User: The target is a YceI family protein from Cytophagaceae: MVNKFYCSISIMLLCFSIQSLAQTKIYRTNNGEISFFSETPIENIDAYSESMSSAINPVNKDVAAVVLITSFKFKNALMQEHFNEKYLESDKYPKATFAGVINEDIDFKKPGSYKITVTGKLTLHGVEQKRTINGLLTIDPNLKLKMKSDFTIKLVDHKIEVPQLVVTKIAETIRISIIAEYELK

The starting design is a 63-residue minibinder: QRRREERERFRRLAEAWPEYVFARMARRRRGEPDDDVDDEVYRFLGGNEELFREFLRLFREFQ

In silico complex, binder last:
């Protein structure tokens, strides 16, 4: 009687340990695409990066993304240097980050396209702002996931000063577009 | 080239950042201190002390 009881407890502990060793797979990318654009009377702000790193946890719906400011390219190299070094101060604030949670219930095992919102903290130029960002999450049958998102930021909300733009208020708002393809790993 | 090697190094550090953030978010939900999250990042970086210190310098400020 007692030996059978201890044997049953040992089997339960082994099952628990086996489940604890299973790793949760995470959707990951290191080549997410970010563009930002603002029309101005003087010169358009138009930059692109293909080096965003991001992860999405399908169990708890956590989202994280990071991009190095110096990965953004402009058509004009002088604008690129000025924008990154002087306006965003990339030596002091080398990255932009987002961390948040998908608000909707998503069955990540069911292929389809899902309109989502992600609430979290956007940090740019060392300034953190709470944001809710719209997105379209597409899940294909091969366990690949695509995120597309379009949203806006205000330069003043992140204490970014571009002298010529501050006077006009026209480039106060920057349009952000994100396209990322993730693999479950 | 040095510049190419620096970009590759920063790319490796950026890959560690989501692990760091997810670990901190989970601990914050539980009301736990997050002192040992740095150890998780250290292991993710393969125990590379130089990369780990650079990670802390560039990415820890988010928290």
């Amino acid at each position: 009687m007692v030996n059978k009881f201890y044997c049953s407890i040992s089997i339960m502990l082994l099952c628990f340990s086996i489940q604890s060793l299973a790793q949760t797979k995470i959707y990951r990318t290191n080549n997410g695409e970010i563009s930002f654009f603002s029309e101005t009377p003087i010169e358009n702000i138009d930059a692109y990066s293909e080096s965003m790193s991001s992860a999405i946890n399908p169990v708890n719906k956590d989202v994280a993304a990071v991009v190095l400011i110096t990965s953004f390219k402009f058509k004009n190299a002088l604008m690129q240097e000025h924008f990154n070094e002087k306006y965003l101060e990339s030596d002091k604030y080398p990255k932009a980050t987002f961390a948040g949670v998908i608000n909707e219930d998503i069955d990540f095992k069911k292929p389809g396209s899902y309109k989502i919102t992600v609430t979290g903290k956007l940090t740019l130029h060392g300034v953190e702002q709470k944001r809710t960002i719209n997105g379209l999450l597409t899940i294909d049958p091969n366990l690949k996931l695509k995120m597309k998102s379009d949203f806006t930021i205000k330069l003043v909300d992140h204490k970014i000063e571009v002298p010529q733009l501050v006077v006009t208020k026209i480039a106060e708002t920057i349009r952000i577009s994100i396209i990322a393809e993730y693999e479950l790993k | 080239q040095r510049r190419r090697e620096e970009r590759e190094r920063f790319r490796r550090l950026a890959e560690a950042w989501p692990e760091y953030v997810f670990a901190r978010m989970a601990r914050r939900r539980r009301g736990e201190p997050d002192d040992d999250v740095d150890d998780e990042v250290y292991r993710f970086l393969g125990g590379n002390e130089e990369l780990f210190r650079e990670f802390l310098r560039l990415f820890r400020e988010f928290q």

Where do they meet?

Advisor: Mostly on the target's strands. Binder helix 1 covers a nonpolar patch around target Ala55, Ala64 and Val66, bordered by Arg28, Asn30 and Asp62, while helix 3 reaches target Lys95. All structures and binding effects here are computed, not measured.

User: Binder Arg29 forms a salt bridge with target Asp62, and binder Leu58 has a backbone hydrogen bond to target Lys95. Would p.Arg29Ile + p.Leu58Met leave binding unaffected?

Advisor: No, predicted binding drops sharply, and no reliable pose emerges. Isoleucine cannot form the salt bridge, a plausible cause, though Met58 may contribute. The starting design remains the baseline.

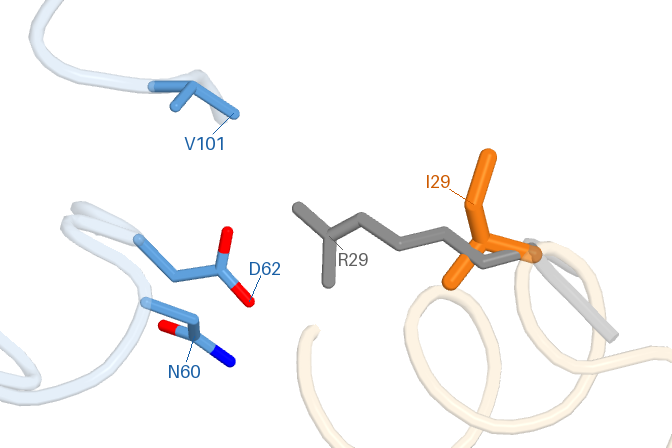
Binder p.Arg29Ile overlaid on the baseline pose, with the old side chain gray, the new one orange, and target Asn60, Asp62 and Val101 blue. These views use one predicted model apiece and draw its polar contacts as dashes; the text follows the consensus of the predictions, so the two can differ.

User: In helix 1, Phe10 touches target Leu68, and Phe22 lies across target Ala55 to Asn57 and Asp62 to Ala64. Does p.Phe10Asn + p.Phe22Gln favor binding or disfavor it?

Advisor: The prediction strongly disfavors it and leaves the binder's placement uncertain. Trading both rings for polar amides probably sacrifices nonpolar packing, in unknown shares.

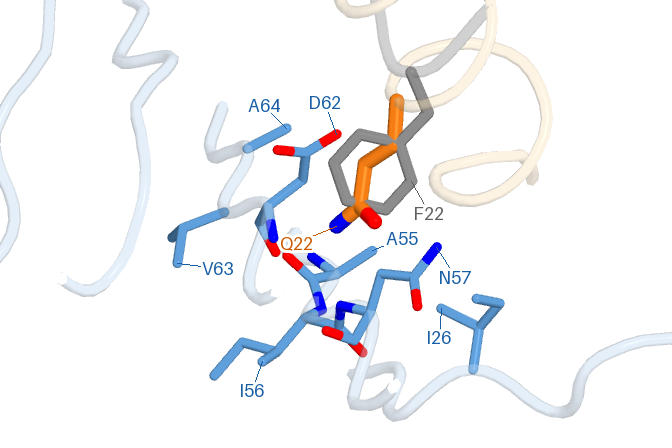
Binder p.Phe22Gln overlaid on the baseline pose, near target Ala55, Asn57 and Ala64.

User: How does p.Phe10Trp alone, at that contact with target Leu68, compare with the baseline?

Advisor: It is predicted to bind far more tightly and becomes the baseline. Trp10 reaches target Val66 as well as Leu68, suggesting that the larger ring covers more nonpolar surface. The pose shifts, and binder Pro18 replaces Val21 against target Ala64.

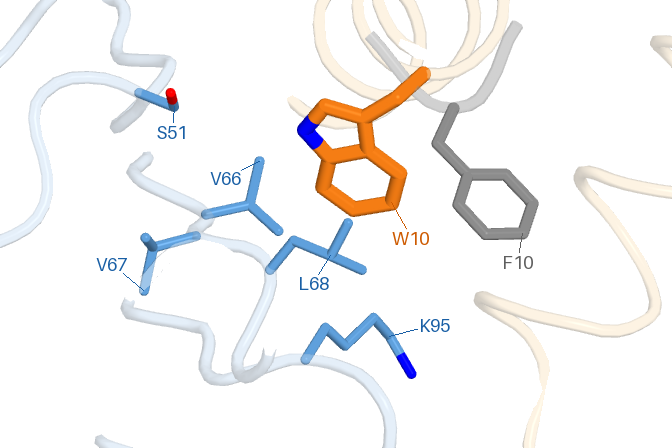
Binder p.Phe10Trp beside target Val66 and Leu68.

User: Next door, binder Arg11 rests against target Asn30. Would p.Arg11Asn bind more weakly or more strongly?

Advisor: More weakly, by prediction. Asn11 only grazes Asn30, perhaps because it is too short. The binder shifts: its Glu15 loses a hydrogen bond and packing with target Asn30, and its Trp17 leaves target Thr97 while gaining Ser53 and Ser54.

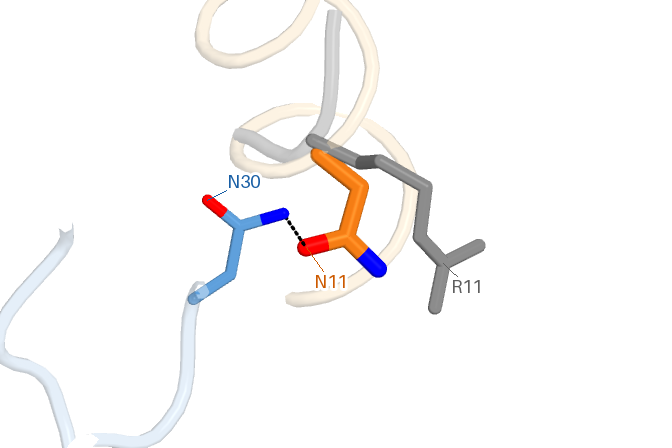
Binder p.Arg11Asn near target Asn30, with the old binder overlaid on the new pose.

User: Along helix 1, Trp17 contacts target Ala64 to Val66, Thr97 and Phe98. Binder Val21 brushes target Ala99, and binder Met25 meets target Asp62 and Gly100. Would p.Trp17Phe + p.Val21Leu + p.Met25Phe be a step backward?

Advisor: Yes, modelled binding worsens greatly, with no dependable pose. Reshaping successive turns of the helix may spoil its fit against the strands, but no single substitution can be blamed.

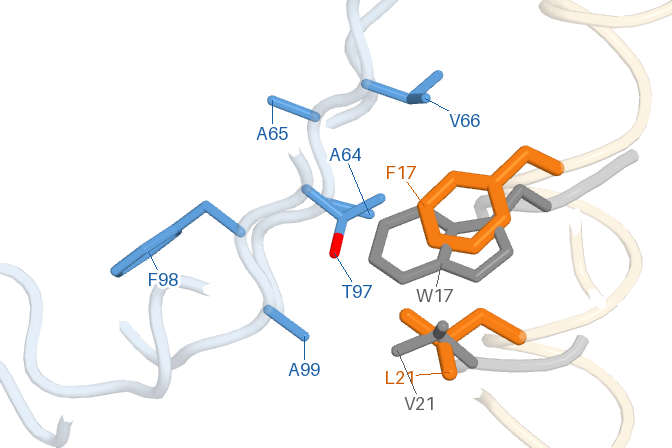
Binder p.Trp17Phe + p.Val21Leu beside target Ala64, Val66, Thr97 and Ala99.

User: Binder Phe22 covers the patch at target Ala55 and Ala64, while Phe59 in helix 3 leans on target Val66 and Lys95. What happens with p.Phe22Tyr + p.Phe59Met?

Advisor: Predicted binding decreases steeply, and the binder cannot be placed with confidence. Tyrosine's hydroxyl may be hard to accommodate, or methionine may replace the other ring poorly.

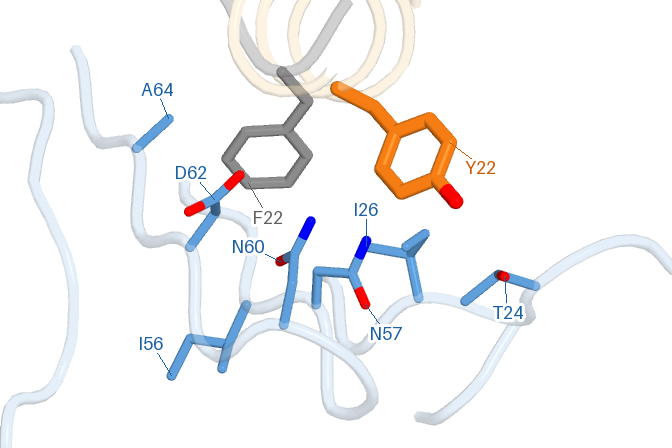
Binder p.Phe22Tyr overlaid on the baseline pose, near target Ile26, Asn57 and Asp62.

User: In helix 1, Glu15 hydrogen-bonds to target Asn30, and Glu19 forms a salt bridge with target Arg28. Is binding unaffected by p.Glu15Asn + p.Glu19Trp?

Advisor: No, it is expected to fall a long way. Asn15 makes a backbone hydrogen bond to target Arg28, and Trp19 merely skims target Ile26 and Arg28. Binder Val21 regains target Ala64, but these contacts apparently cannot replace what the glutamates provide.

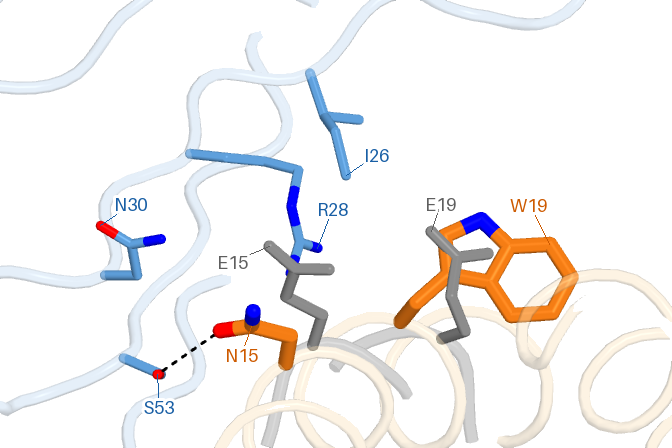
Binder p.Glu15Asn + p.Glu19Trp beside target Ile26, Arg28 and Asn30.

User: Does p.Glu19Ala alone, at that salt bridge to target Arg28, favor binding or disfavor it?

Advisor: It disfavors it in the prediction. Ala19 has no lasting target contact, although binder Val21 again meets target Ala64. This single substitution suggests that the charge pair is useful in itself.

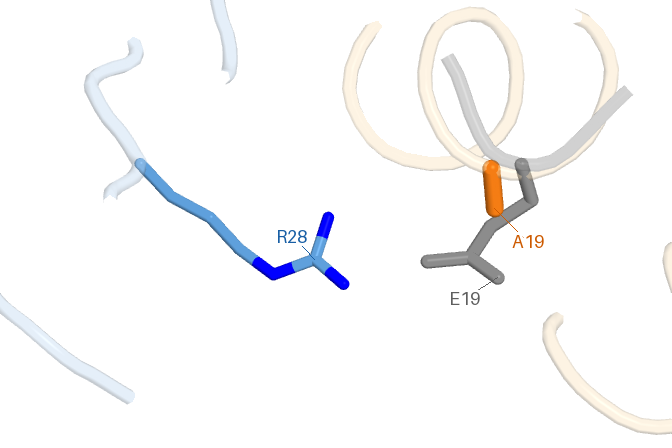
Binder p.Glu19Ala beside target Arg28.

User: Binder Trp17 spans target Ala64 to Val66, Thr97 and Phe98, and binder Pro18 sits on target Ala55 and Ala64. How does p.Trp17Phe + p.Pro18Ala compare with the baseline?

Advisor: It is predicted to bind more tightly, so both substitutions join Trp10 in the baseline. Phe17 keeps target Val66 and Thr97, while Ala18 makes only glancing contacts. Binder Val21 now meets target Ala64 and Ala99, and binder Phe22 adds target Ile26, though binder Glu15 loses its packing against target Asn30.

Alanine may make a more regular helix than proline, and the smaller ring may let it settle closer, but neither effect is isolated. Phe17 also appears in the poorer design with Leu21 and Phe25, so the accompanying residues seem to matter.

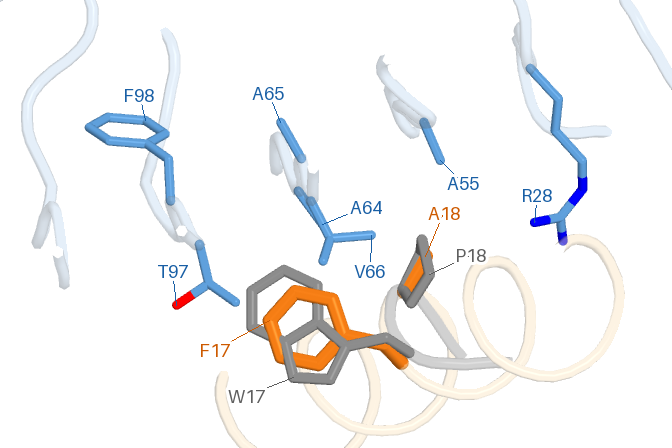
Binder p.Trp17Phe + p.Pro18Ala beside target Ala55, Ala64, Val66 and Thr97.

User: Binder Phe22 now touches target Ile26, Ala55 to Asn57 and Asp62 to Ala64. Would p.Phe22Met bind more weakly or more strongly?

Advisor: Much more weakly, the prediction says, and it gives no trustworthy pose. Methionine is nonpolar too, so the patch probably needs the ring's flat, rigid shape.

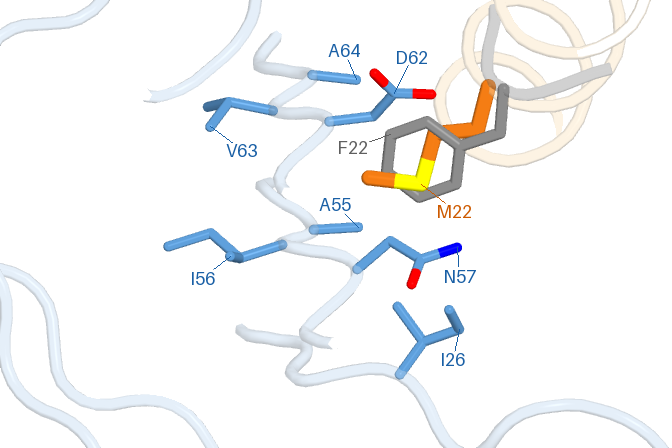
Binder p.Phe22Met beside target Ile26, Ala55 and Ala64.

User: On the same helix as Phe22, Ala14 lightly touches target Ser53 and Val66, and binder Glu15 grazes target Arg28 and Asn30. Would p.Ala14Glu + p.Glu15Gln + p.Phe22Arg be a step backward?

Advisor: Yes, computed binding worsens severely, leaving the pose unresolved. A charge on the largely nonpolar patch under position 22 is a likely cause, though the other substitutions may add to it.

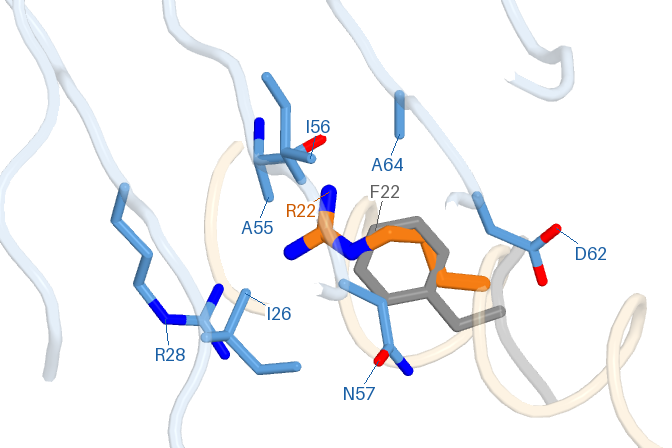
Binder p.Phe22Arg overlaid on the baseline pose, near target Ile26, Arg28, Ala55 and Asp62.

User: What happens if I introduce p.Phe22Leu alone on that patch?

Advisor: Predicted binding decreases greatly. Leu22 retains target Ala55 and Asp62 to Ala64 but loses Ile26, Ile56 and Asn57. Binder Trp10 and Phe59 also come off target Val66. Binder Glu15 and Met25 gain target Asn30 and Ala99, respectively, yet leucine appears too small to stand in for the ring.

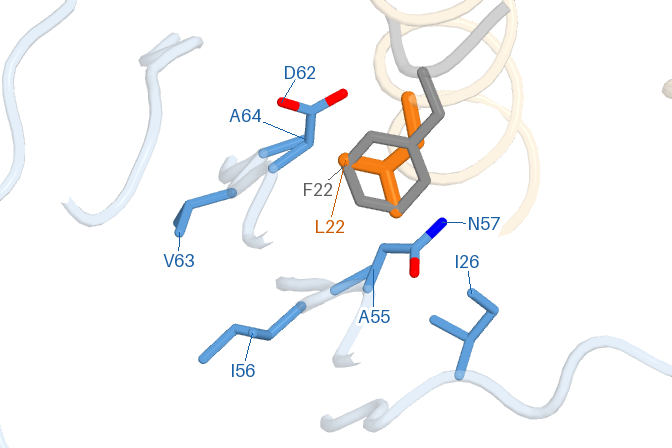
Binder p.Phe22Leu beside target Ile26, Ala55, Asn57 and Ala64.

User: Binder Arg11 contacts target Asn30, and binder Phe17 contacts target Val66 and Thr97. Would p.Arg11Ser + p.Phe17Ser leave binding unaffected?

Advisor: No, a large drop is predicted. Ser11 has no stable contact, while Ser17 meets target Val66 and Lys95 in a shifted pose. Despite some gains elsewhere, binder Trp10 loses target Val66, Phe22 loses target Val63, and Leu58 loses its hydrogen bond. The small serines probably cannot hold the helix in place.

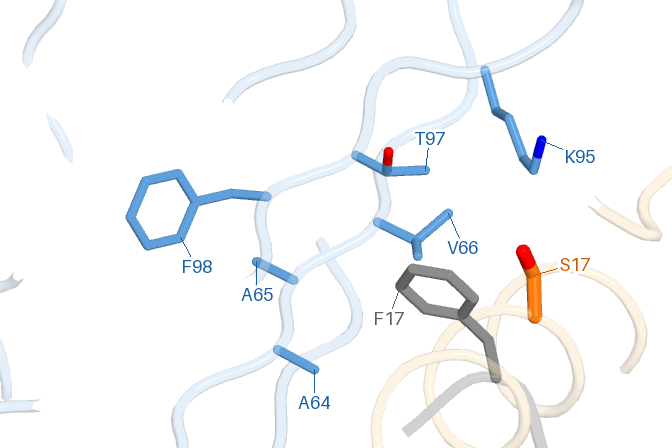
Binder p.Phe17Ser beside target Val66, Lys95 and Thr97.

User: In helix 3, Phe59 lies against target Val66 and Lys95. Does p.Phe59Val favor binding or disfavor it?

Advisor: It disfavors it, as modelled. Val59 makes no persistent contact, presumably because it is too short to reach the target.

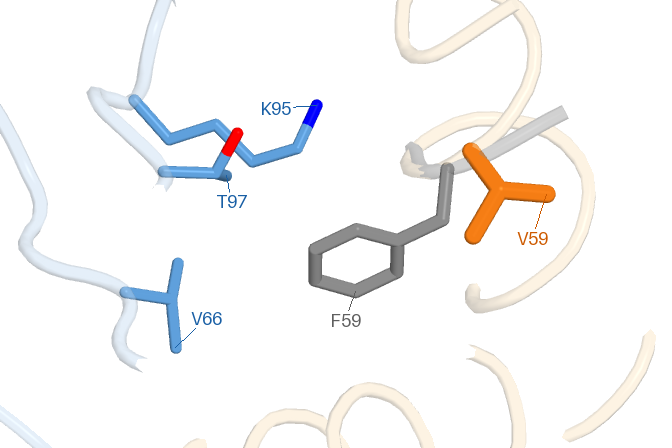
Binder p.Phe59Val beside target Val66, Lys95 and Thr97.

User: Binder Arg11 rests on target Asn30, Glu15 skims target Arg28 and Asn30, and binder Met25 touches target Asp62 and Gly100. How does p.Arg11Glu + p.Glu15Asp + p.Met25Arg compare with the baseline?

Advisor: It is predicted to bind more tightly and becomes the baseline. Glu11 and Asp15 keep much the same contacts. Arg25 preserves methionine's packing and adds a salt bridge to target Asp62, while binder Arg29 gains target Asn60. The new charge pair is a plausible explanation, but the substitutions are not tested separately.

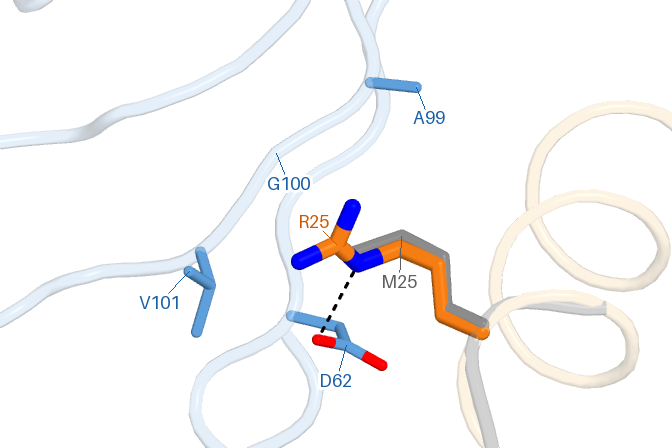
Binder p.Met25Arg beside target Asp62 and Gly100.

User: Which design is best overall?

Advisor: The one carrying p.Phe10Trp + p.Arg11Glu + p.Glu15Asp + p.Trp17Phe + p.Pro18Ala + p.Met25Arg. It has a confidently modelled interface and is predicted to bind far better than the start.

Its sequence is: QRRREERERWERLADAFAEYVFARRARRRRGEPDDDVDDEVYRFLGGNEELFREFLRLFREFQ

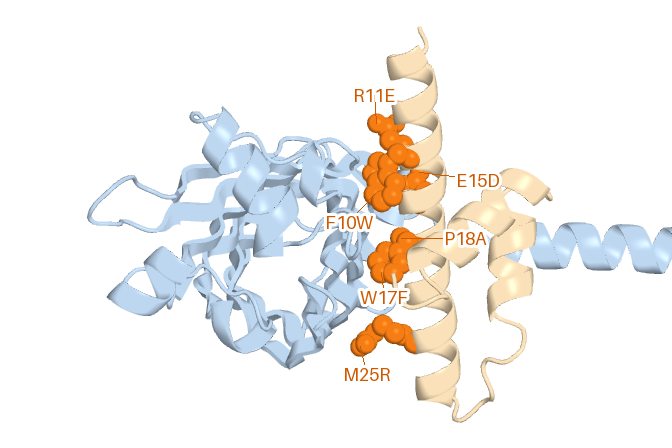
The final complex, with the target pale blue, the binder pale orange, and side chains that differ from the start as orange spheres.

User: What does this target want from a binder?

Advisor: The predictions favor aromatic rings across the strands. Binder Phe22 is the clearest case, over target Ile26, Ala55 and Ala64, where even leucine and methionine fall far short. Around target Val66, they favor binder Trp10 and Phe59, along with Phe17 when paired with Ala18.

At the edges, they favor complementary charges: binder Glu19 for target Arg28 and, less certainly, binder Arg25 and Arg29 for target Asp62. A long side chain at binder position 11, of either charge, keeps contact with target Asn30. The best design also retains binder Val21 against target Ala64 and Ala99, and the backbone hydrogen bond between binder Leu58 and target Lys95.

The predictions argue against replacing Phe22, shrinking the other rings to small or polar residues, and giving up the salt bridges.